Designing a nanobody against the Pseudomonas carbon storage regulator

The starting design was a 126-residue nanobody (VHH) that met its target, the carbon storage regulator from Pseudomonas, with all three CDR loops and part of its framework.

Target sequence: MPLVLTRRSGESLFLHMHPDADQAQLLKKLATTGIEIRLGEITGSQARIHISAPDDISVQREELLWK

Starting design: DVQLVESGGGLVQAGGSLRVSCAASGRTSSIISEGWFRQAPGKEREFVAAILVFIGRTYYADSVKGRFTISRDSAKNTVYLQMNSLKPEDTAVYYCAAIALPRKSDYSEDNGYVYWGQGTQVTVSS

In silico complex, binder last:
Amino acid sequence: MPLVLTRRSGESLFLHMHPDADQAQLLKKLATTGIEIRLGEITGSQARIHISAPDDISVQREELLWK
Amino acid sequence: DVQLVESGGGLVQAGGSLRVSCAASGRTSSIISEGWFRQAPGKEREFVAAILVFIGRTYYADSVKGRFTISRDSAKNTVYLQMNSLKPEDTAVYYCAAIALPRKSDYSEDNGYVYWGQGTQVTVSS
Repeated sequence: MPLVLTRRSGESLFLHMHPDADQAQLLKKLATTGIEIRLGEITGSQARIHISAPDDISVQREELLWK
Repeated sequence: DVQLVESGGGLVQAGGSLRVSCAASGRTSSIISEGWFRQAPGKEREFVAAILVFIGRTYYADSVKGRFTISRDSAKNTVYLQMNSLKPEDTAVYYCAAIALPRKSDYSEDNGYVYWGQGTQVTVSS
């Protein structure tokens, strides 16, 4: 099931490989299935972002990485 | 898991400078963000500065912008806070903190700053 979150203009998402991921297997997944990032519904100044990625990829909202 | 140890605190005159350090050990490859917080007596802990480990983007509280600089030495797993133009209002215990990705078996969507050091005292005299 894809991850869904919202972003406003200028806001970032960060994708990181989990530190204990099998790098060779992750590379195969990226070469075959890849990562889908899909823009969904836009409501006012917010857009829904749908991300489908291997489970070895962490998705982090920028504002949660400080403050 | 992750251990953080601050050092470099001390007594300094107003207008002076001081650099505090935070050495990380343990599961350090999982760290994605490191930051500094401070707490003065009778006040709530407040954010000071942060750095995103892989991109190097930095963030500062308004009260310290232009005076403090956060930096990281990846070879040493050490984060620094260079504090210039110090004011008596900067007197506090300074804490290092880190955000780390969980192990895959311990997945969590939002962990925030989970790892904290013991703190180092900075005292700015008038």

Residues are numbered sequentially along each chain. The binder's Ile32, Ser33, Leu52 and Ile99 surrounded Leu65 in the target's C-terminal helix, while its Phe47, Ala50, Tyr59 and Tyr113 lay against target Trp66. CDR2 also reached the strand carrying target Phe14 and His16, and CDR3 touched the loops around target Pro19 and Asp56. All structures and binding changes here were computed, and none was checked by experiment.

1. The first candidate combined Y59I in CDR2 with Y113N in CDR3. Both tyrosines had touched target Trp66, and Tyr59 had hydrogen-bonded to target Glu62. The pair was predicted to weaken binding greatly. No reliable pose emerged, perhaps because the helix lost both aromatic partners at once.

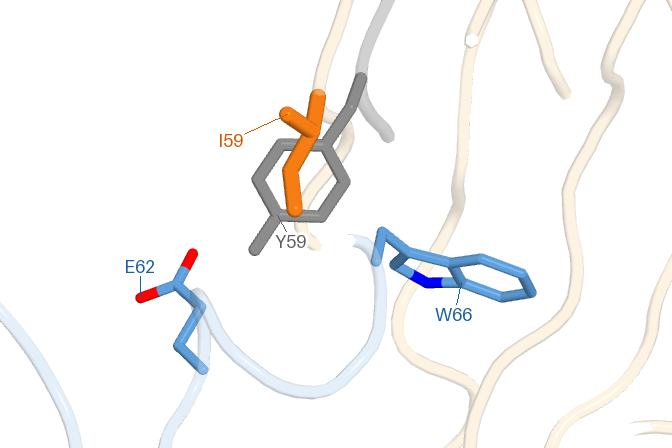
Y59I beside target Glu62 and Trp66, with the old side chain gray, the new one orange and target residues blue. Only one of the repeated predictions is pictured each time, with dashes for its possible hydrogen bonds; the description keeps to bonds found in a majority of the models.

2. S33T changed a CDR1 serine that touched target Leu65 and hydrogen-bonded to its backbone. The modelled interface improved, and this became the working design. Threonine kept those contacts and reached target Trp66, suggesting that its methyl group added packing without sacrificing the hydroxyl.

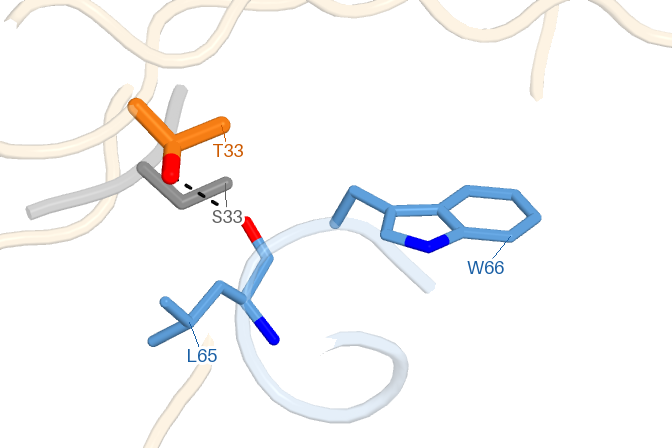
S33T beside target Leu65 and Trp66.

3. F54S replaced a CDR2 ring that rested on target His16. The candidate was expected to be a weaker binder. Serine found no lasting partner, and in this pose was probably too short to compensate.

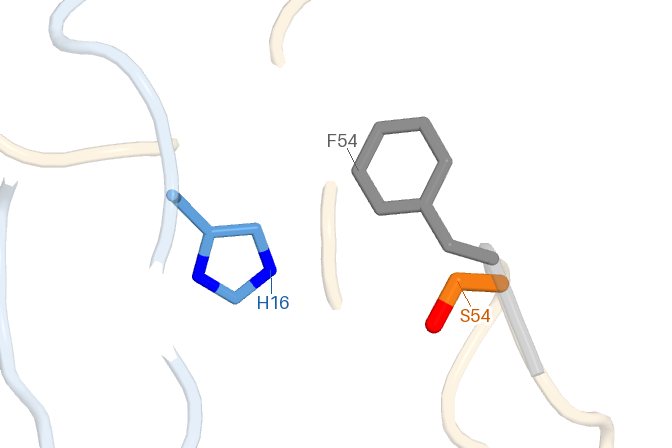
F54S beside target His16.

4. F54L came with A100V, P102L and K104R in CDR3. Phe54 had touched target His16, Ala100 had no steady partner, Pro102 had a backbone hydrogen bond to target His18, and Lys104 had salt bridges to target Asp55 and Asp56. The modelled interface deteriorated. In a shifted pose, Leu102 bonded to target Ser58 and Arg104 kept target Asp55, but binder residues 54 and 55 lost their packing on the target strand, a possible cause.

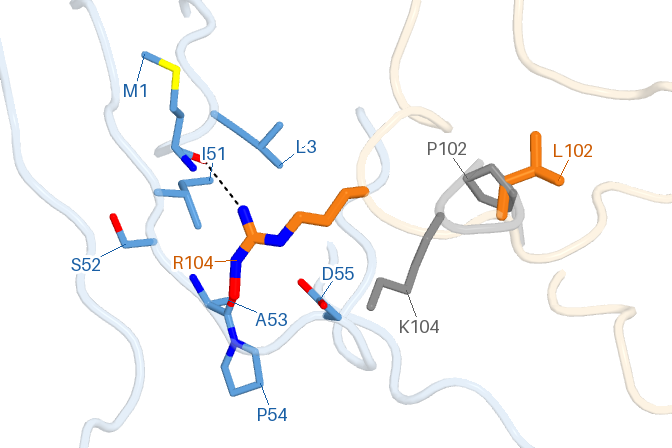
K104R and P102L near target Met1, Ala53 and Asp55, with the old binder laid onto the new pose.

5. L101Q and P102T altered CDR3 where Leu101 touched target His16 and Pro19, and Pro102 bonded to target His18. Binding was predicted to weaken. The binder moved, Gln101 lay against target His18 and Pro19, and Thr102 only grazed the surface. Losing the salt bridge from binder Arg57 to target Glu62 may have contributed.

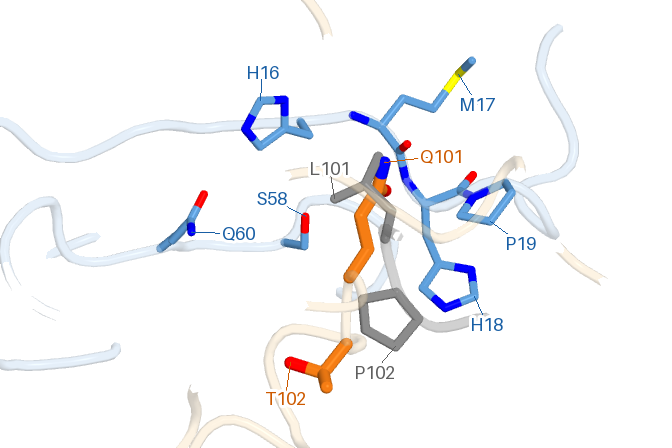
L101Q and P102T near target His16, His18, Pro19 and Ser58.

6. R57H and K104Y replaced positive side chains, the first paired with target Glu62 and the second with target Asp55 and Asp56. A much weaker binder was expected. The pose changed and neither new ring held a contact, so the salt bridges were apparently surrendered for little return.

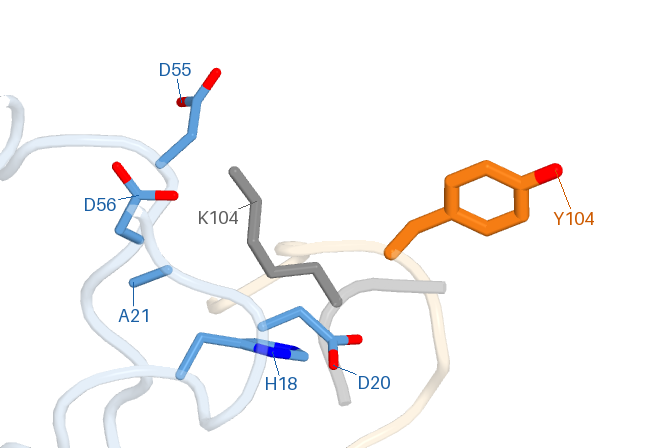
K104Y near target Asp20, Asp55 and Asp56.

7. T33V, P102T, R103K and K104N came together. Thr33 had bonded to the backbone of target Leu65, and the CDR3 residues had engaged target His18, Asp20, Asp55 and Asp56. The modelled interface deteriorated sharply. The binder could not be placed with confidence, and no single edit could be blamed.

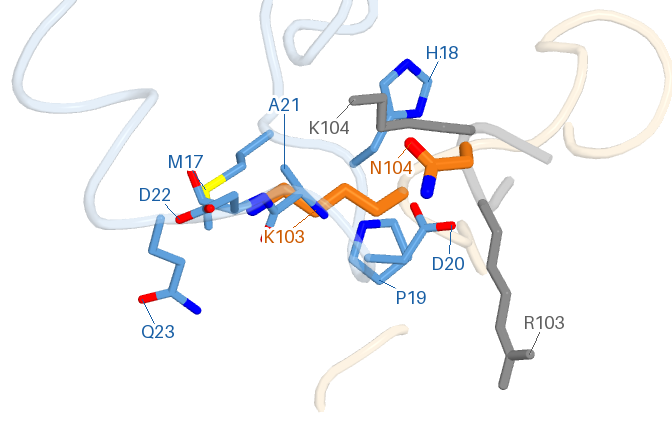
K104N and R103K near target His18, Asp20 and Ala21, with the variant laid onto the earlier design's pose.

8. P102V and K104F changed the proline bonded to target His18 and the lysine lying among the target's aspartates. They were predicted to strengthen binding and entered the working design. In a new pose, the Val102 backbone bonded to target Ser58. Phe104 nestled against target Leu3, Ile51, Ala53 and Val59, pairing its backbone with those of target Asp55 and Ile57, while binder Arg27 gained a salt bridge to target Asp20. Burying a ring in this hydrophobic pocket plausibly outweighed the lysine's lost salt bridges, although neither edit was tested alone.

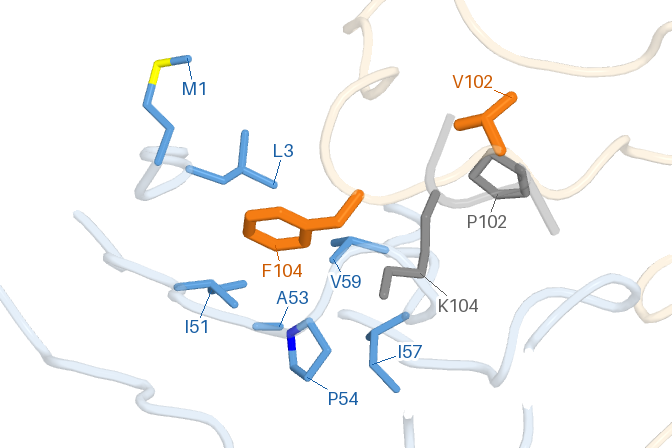
K104F and P102V near target Leu3, Ile51, Ala53 and Val59, with the old binder laid onto the new pose.

9. F104L and S105A replaced that ring and a serine hydrogen-bonded to target Asp55. The candidate was expected to bind far more weakly. Backbone bonds survived, but Leu104 fell short of target Ile51 and Ser52, and Ala105 lacked the side-chain bond. An underfilled pocket, the missing hydroxyl or both could have been responsible.

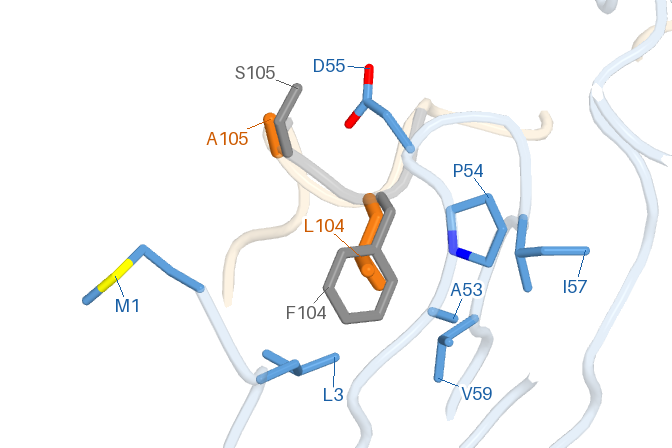
F104L and S105A near target Leu3, Asp55 and Val59.

10. S30M, I32V and T33S in CDR1 accompanied F54S. Ser30 had touched target Pro19, Ile32 and Phe54 had touched target His16, and Thr33 had met target Gln60 and Leu65. The modelled interface improved, and all four edits joined the working design. Met30 spanned target His18 and Pro19, Val32 added target Gln60, Ser33 kept target Leu65, and Ser54 hydrogen-bonded to target His16. F54S had been unfavorable alone, so either its new surroundings suited it or the other edits covered its cost.

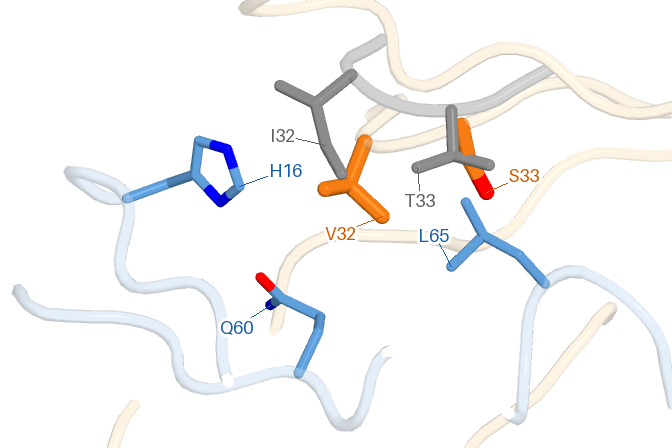
I32V and T33S beside target His16, Gln60 and Leu65.

11. This candidate carried S33T, S54R, Y59N and Y113H. Ser33 and both tyrosines had touched target Leu65, Tyr59 had also bonded to target Glu62, and Ser54 to target His16. Weaker binding was predicted. Thr33 bonded to target Gln60 and Arg54 to target His16, but Asn59 retained only target Trp66 and His113 had no stable partner. Poorer coverage of the helix was the likely cost.

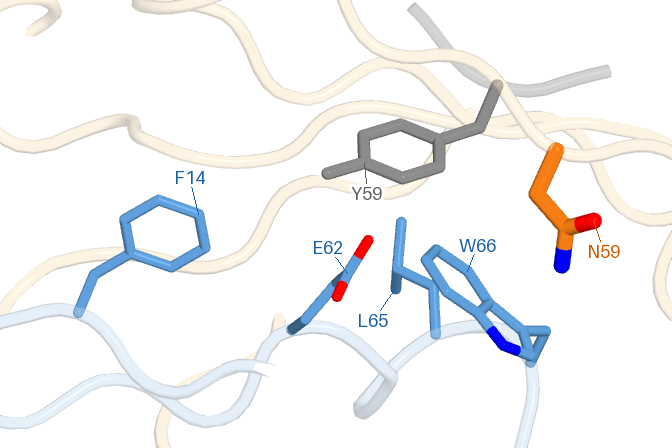
Y59N near target Glu62, Leu65 and Trp66.

12. R57K, R103K, F104H and G112R were combined. The original arginines had paired with target Glu62 and Asp56 respectively, Phe104 had filled the pocket, and Gly112 had brushed target Leu64. The modelled interface deteriorated greatly. The lysines preserved the salt bridges and Arg112 made only glancing contact, while His104 lost target Ala53 and Val59. Its smaller, more polar ring probably suited the pocket poorly, though its effect was not isolated.

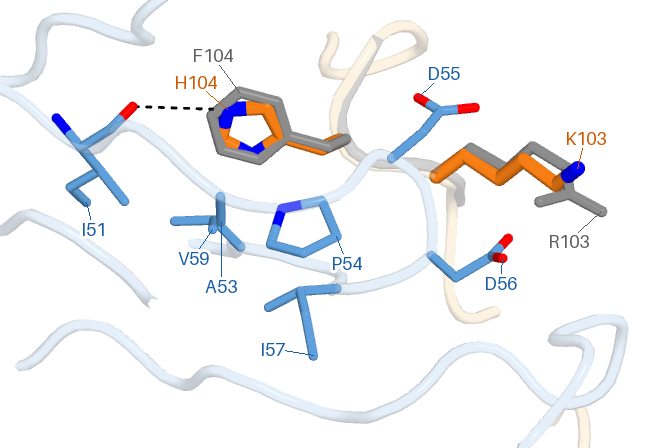
F104H and R103K near target Ile51, Asp55, Asp56 and Val59.

13. V102N changed a valine whose backbone bonded to target Ser58. This edit alone was predicted to weaken binding severely. The bond remained, but the pose shifted, separating binder Val32 from target Gln60 and binder Ser33 from its packing on target Leu65. Local contacts did not explain the result; the branched valine may have helped shape CDR3.

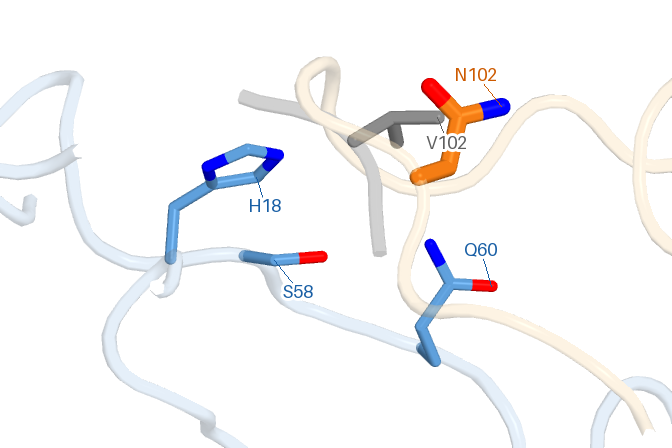
V102N near target His18, Ser58 and Gln60.

14. S33V and Y59M altered neighbors of target Leu65, of which Tyr59 also engaged target Glu62 and Trp66. The result was expected to be a far weaker binder. Val33 still touched target Leu65, but Met59 kept only target Trp66. Methionine offered neither a flat ring nor a hydroxyl for the glutamate, a plausible cause, although valine may have shared the blame.

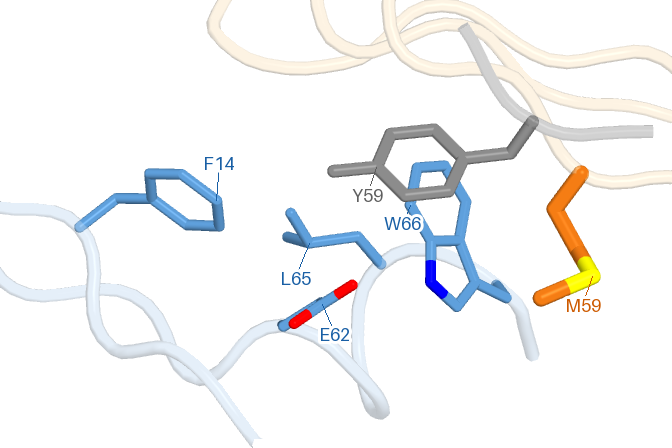
Y59M near target Glu62, Leu65 and Trp66.

15. I99F and L101F enlarged CDR3 side chains, the first lying on target Leu64 and Leu65, the second on target His16, Pro19 and Ser58. The modelled interface deteriorated. The rings kept the same partners, but binder Val32 and Ser54 lost their contacts with target His16, suggesting that the added bulk displaced neighbors.

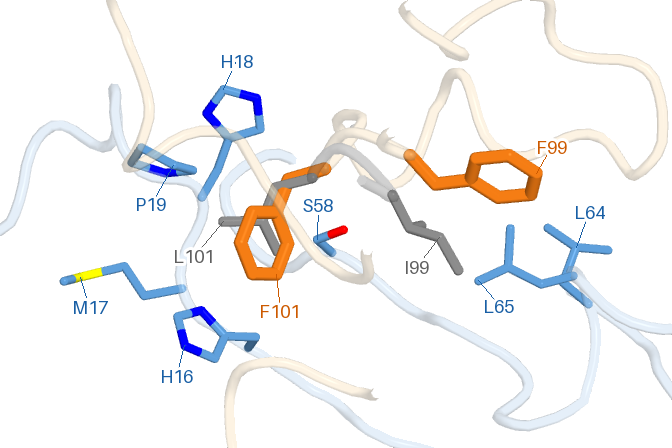
L101F and I99F near target His16, Pro19, Leu64 and Leu65.

16. S105E and Y107L replaced the serine bonded to target Asp55 and a CDR3 tyrosine that covered target Leu3, Leu5 and Val59 and bonded to target Arg61. A large loss of binding was predicted. No dependable pose was found. Glutamate may have repelled the aspartate, and leucine lacked the tyrosine's reach and hydroxyl.

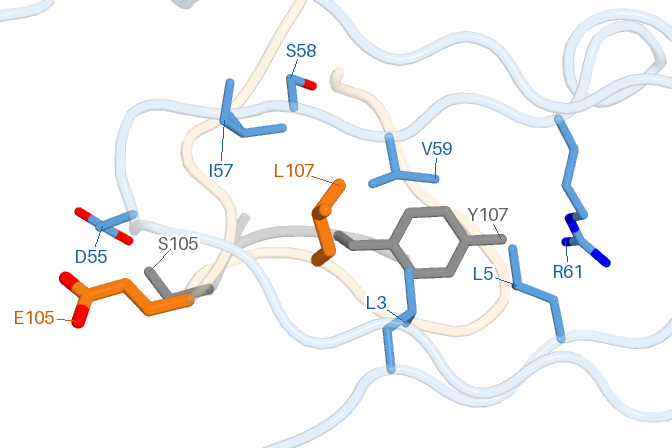
Y107L and S105E near target Leu3, Leu5, Asp55 and Arg61.

17. V102I and F104K changed the valine bonded to target Ser58 and the ring in the pocket. The candidate was expected to be a weaker binder. Ile102 added contact with target Gln60, and Lys104 formed a salt bridge with target Asp55 but missed target Ile51 and Ser52. The charge pair apparently did not repay the lost aromatic packing.

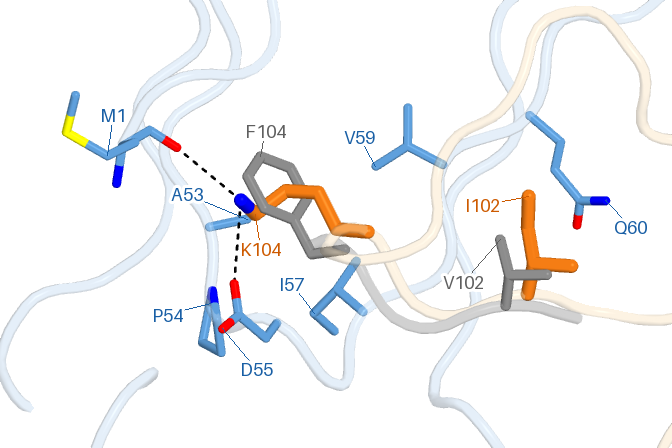
F104K and V102I near target Met1, Asp55, Val59 and Gln60.

18. S33K put a long, charged side chain where serine touched target Leu65. The modelled interface deteriorated drastically. Lysine bonded to the backbone of target Arg61 and Glu62, but binder residues 33, 52 and 99 all lost target Leu65. It probably pried that hydrophobic cluster apart.

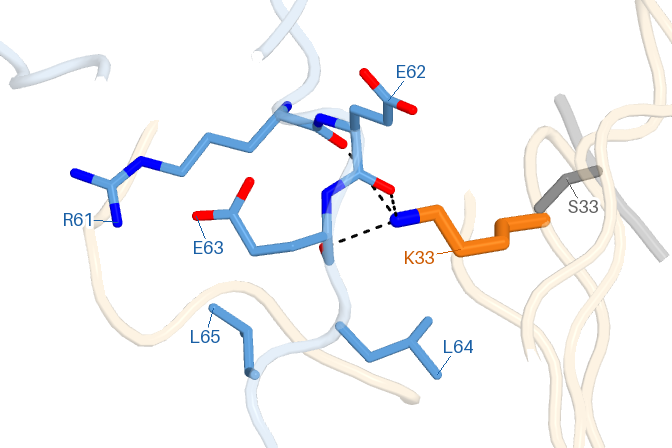
S33K near target Arg61, Glu62 and Leu65.

The best design overall was candidate 10, predicted to bind far more strongly than the start. It carried S30M, I32V, F54S, P102V and K104F, with position 33 back at serine.

Final design: DVQLVESGGGLVQAGGSLRVSCAASGRTSMIVSEGWFRQAPGKEREFVAAILVSIGRTYYADSVKGRFTISRDSAKNTVYLQMNSLKPEDTAVYYCAAIALVRFSDYSEDNGYVYWGQGTQVTVSS

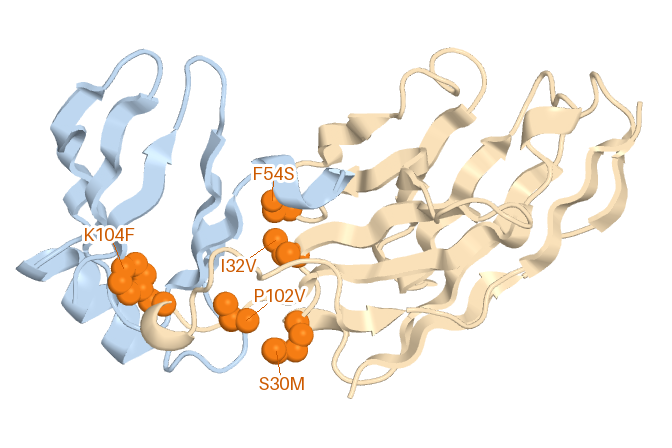
The final complex, with the target pale blue, the binder pale orange and side chains that differ from the start as orange spheres.

The predictions favored a binder that held both the target's hydrophobic pocket and its C-terminal helix. In CDR3, this meant phenylalanine at 104 against target Leu3, Ile51 and Val59, supported by valine at 102, a small hydroxyl at 105 for target Asp55, and tyrosine at 107. At the helix, they favored tyrosines at binder positions 59 and 113, aliphatic residues at 52 and 99, and serine or threonine at 33. Positive side chains at binder positions 27, 57 and 103 matched target Asp20, Glu62 and Asp56, while binder Met30, Val32, Ser54 and Leu101 covered the stretch from target His16 to Pro19.

The predictions most directly disfavored lysine at binder position 33 and asparagine at 102. Combined edits also argued against leucine, histidine or lysine at 104, an acid at 105, extra bulk at 99 and 101, and replacing the interface tyrosines.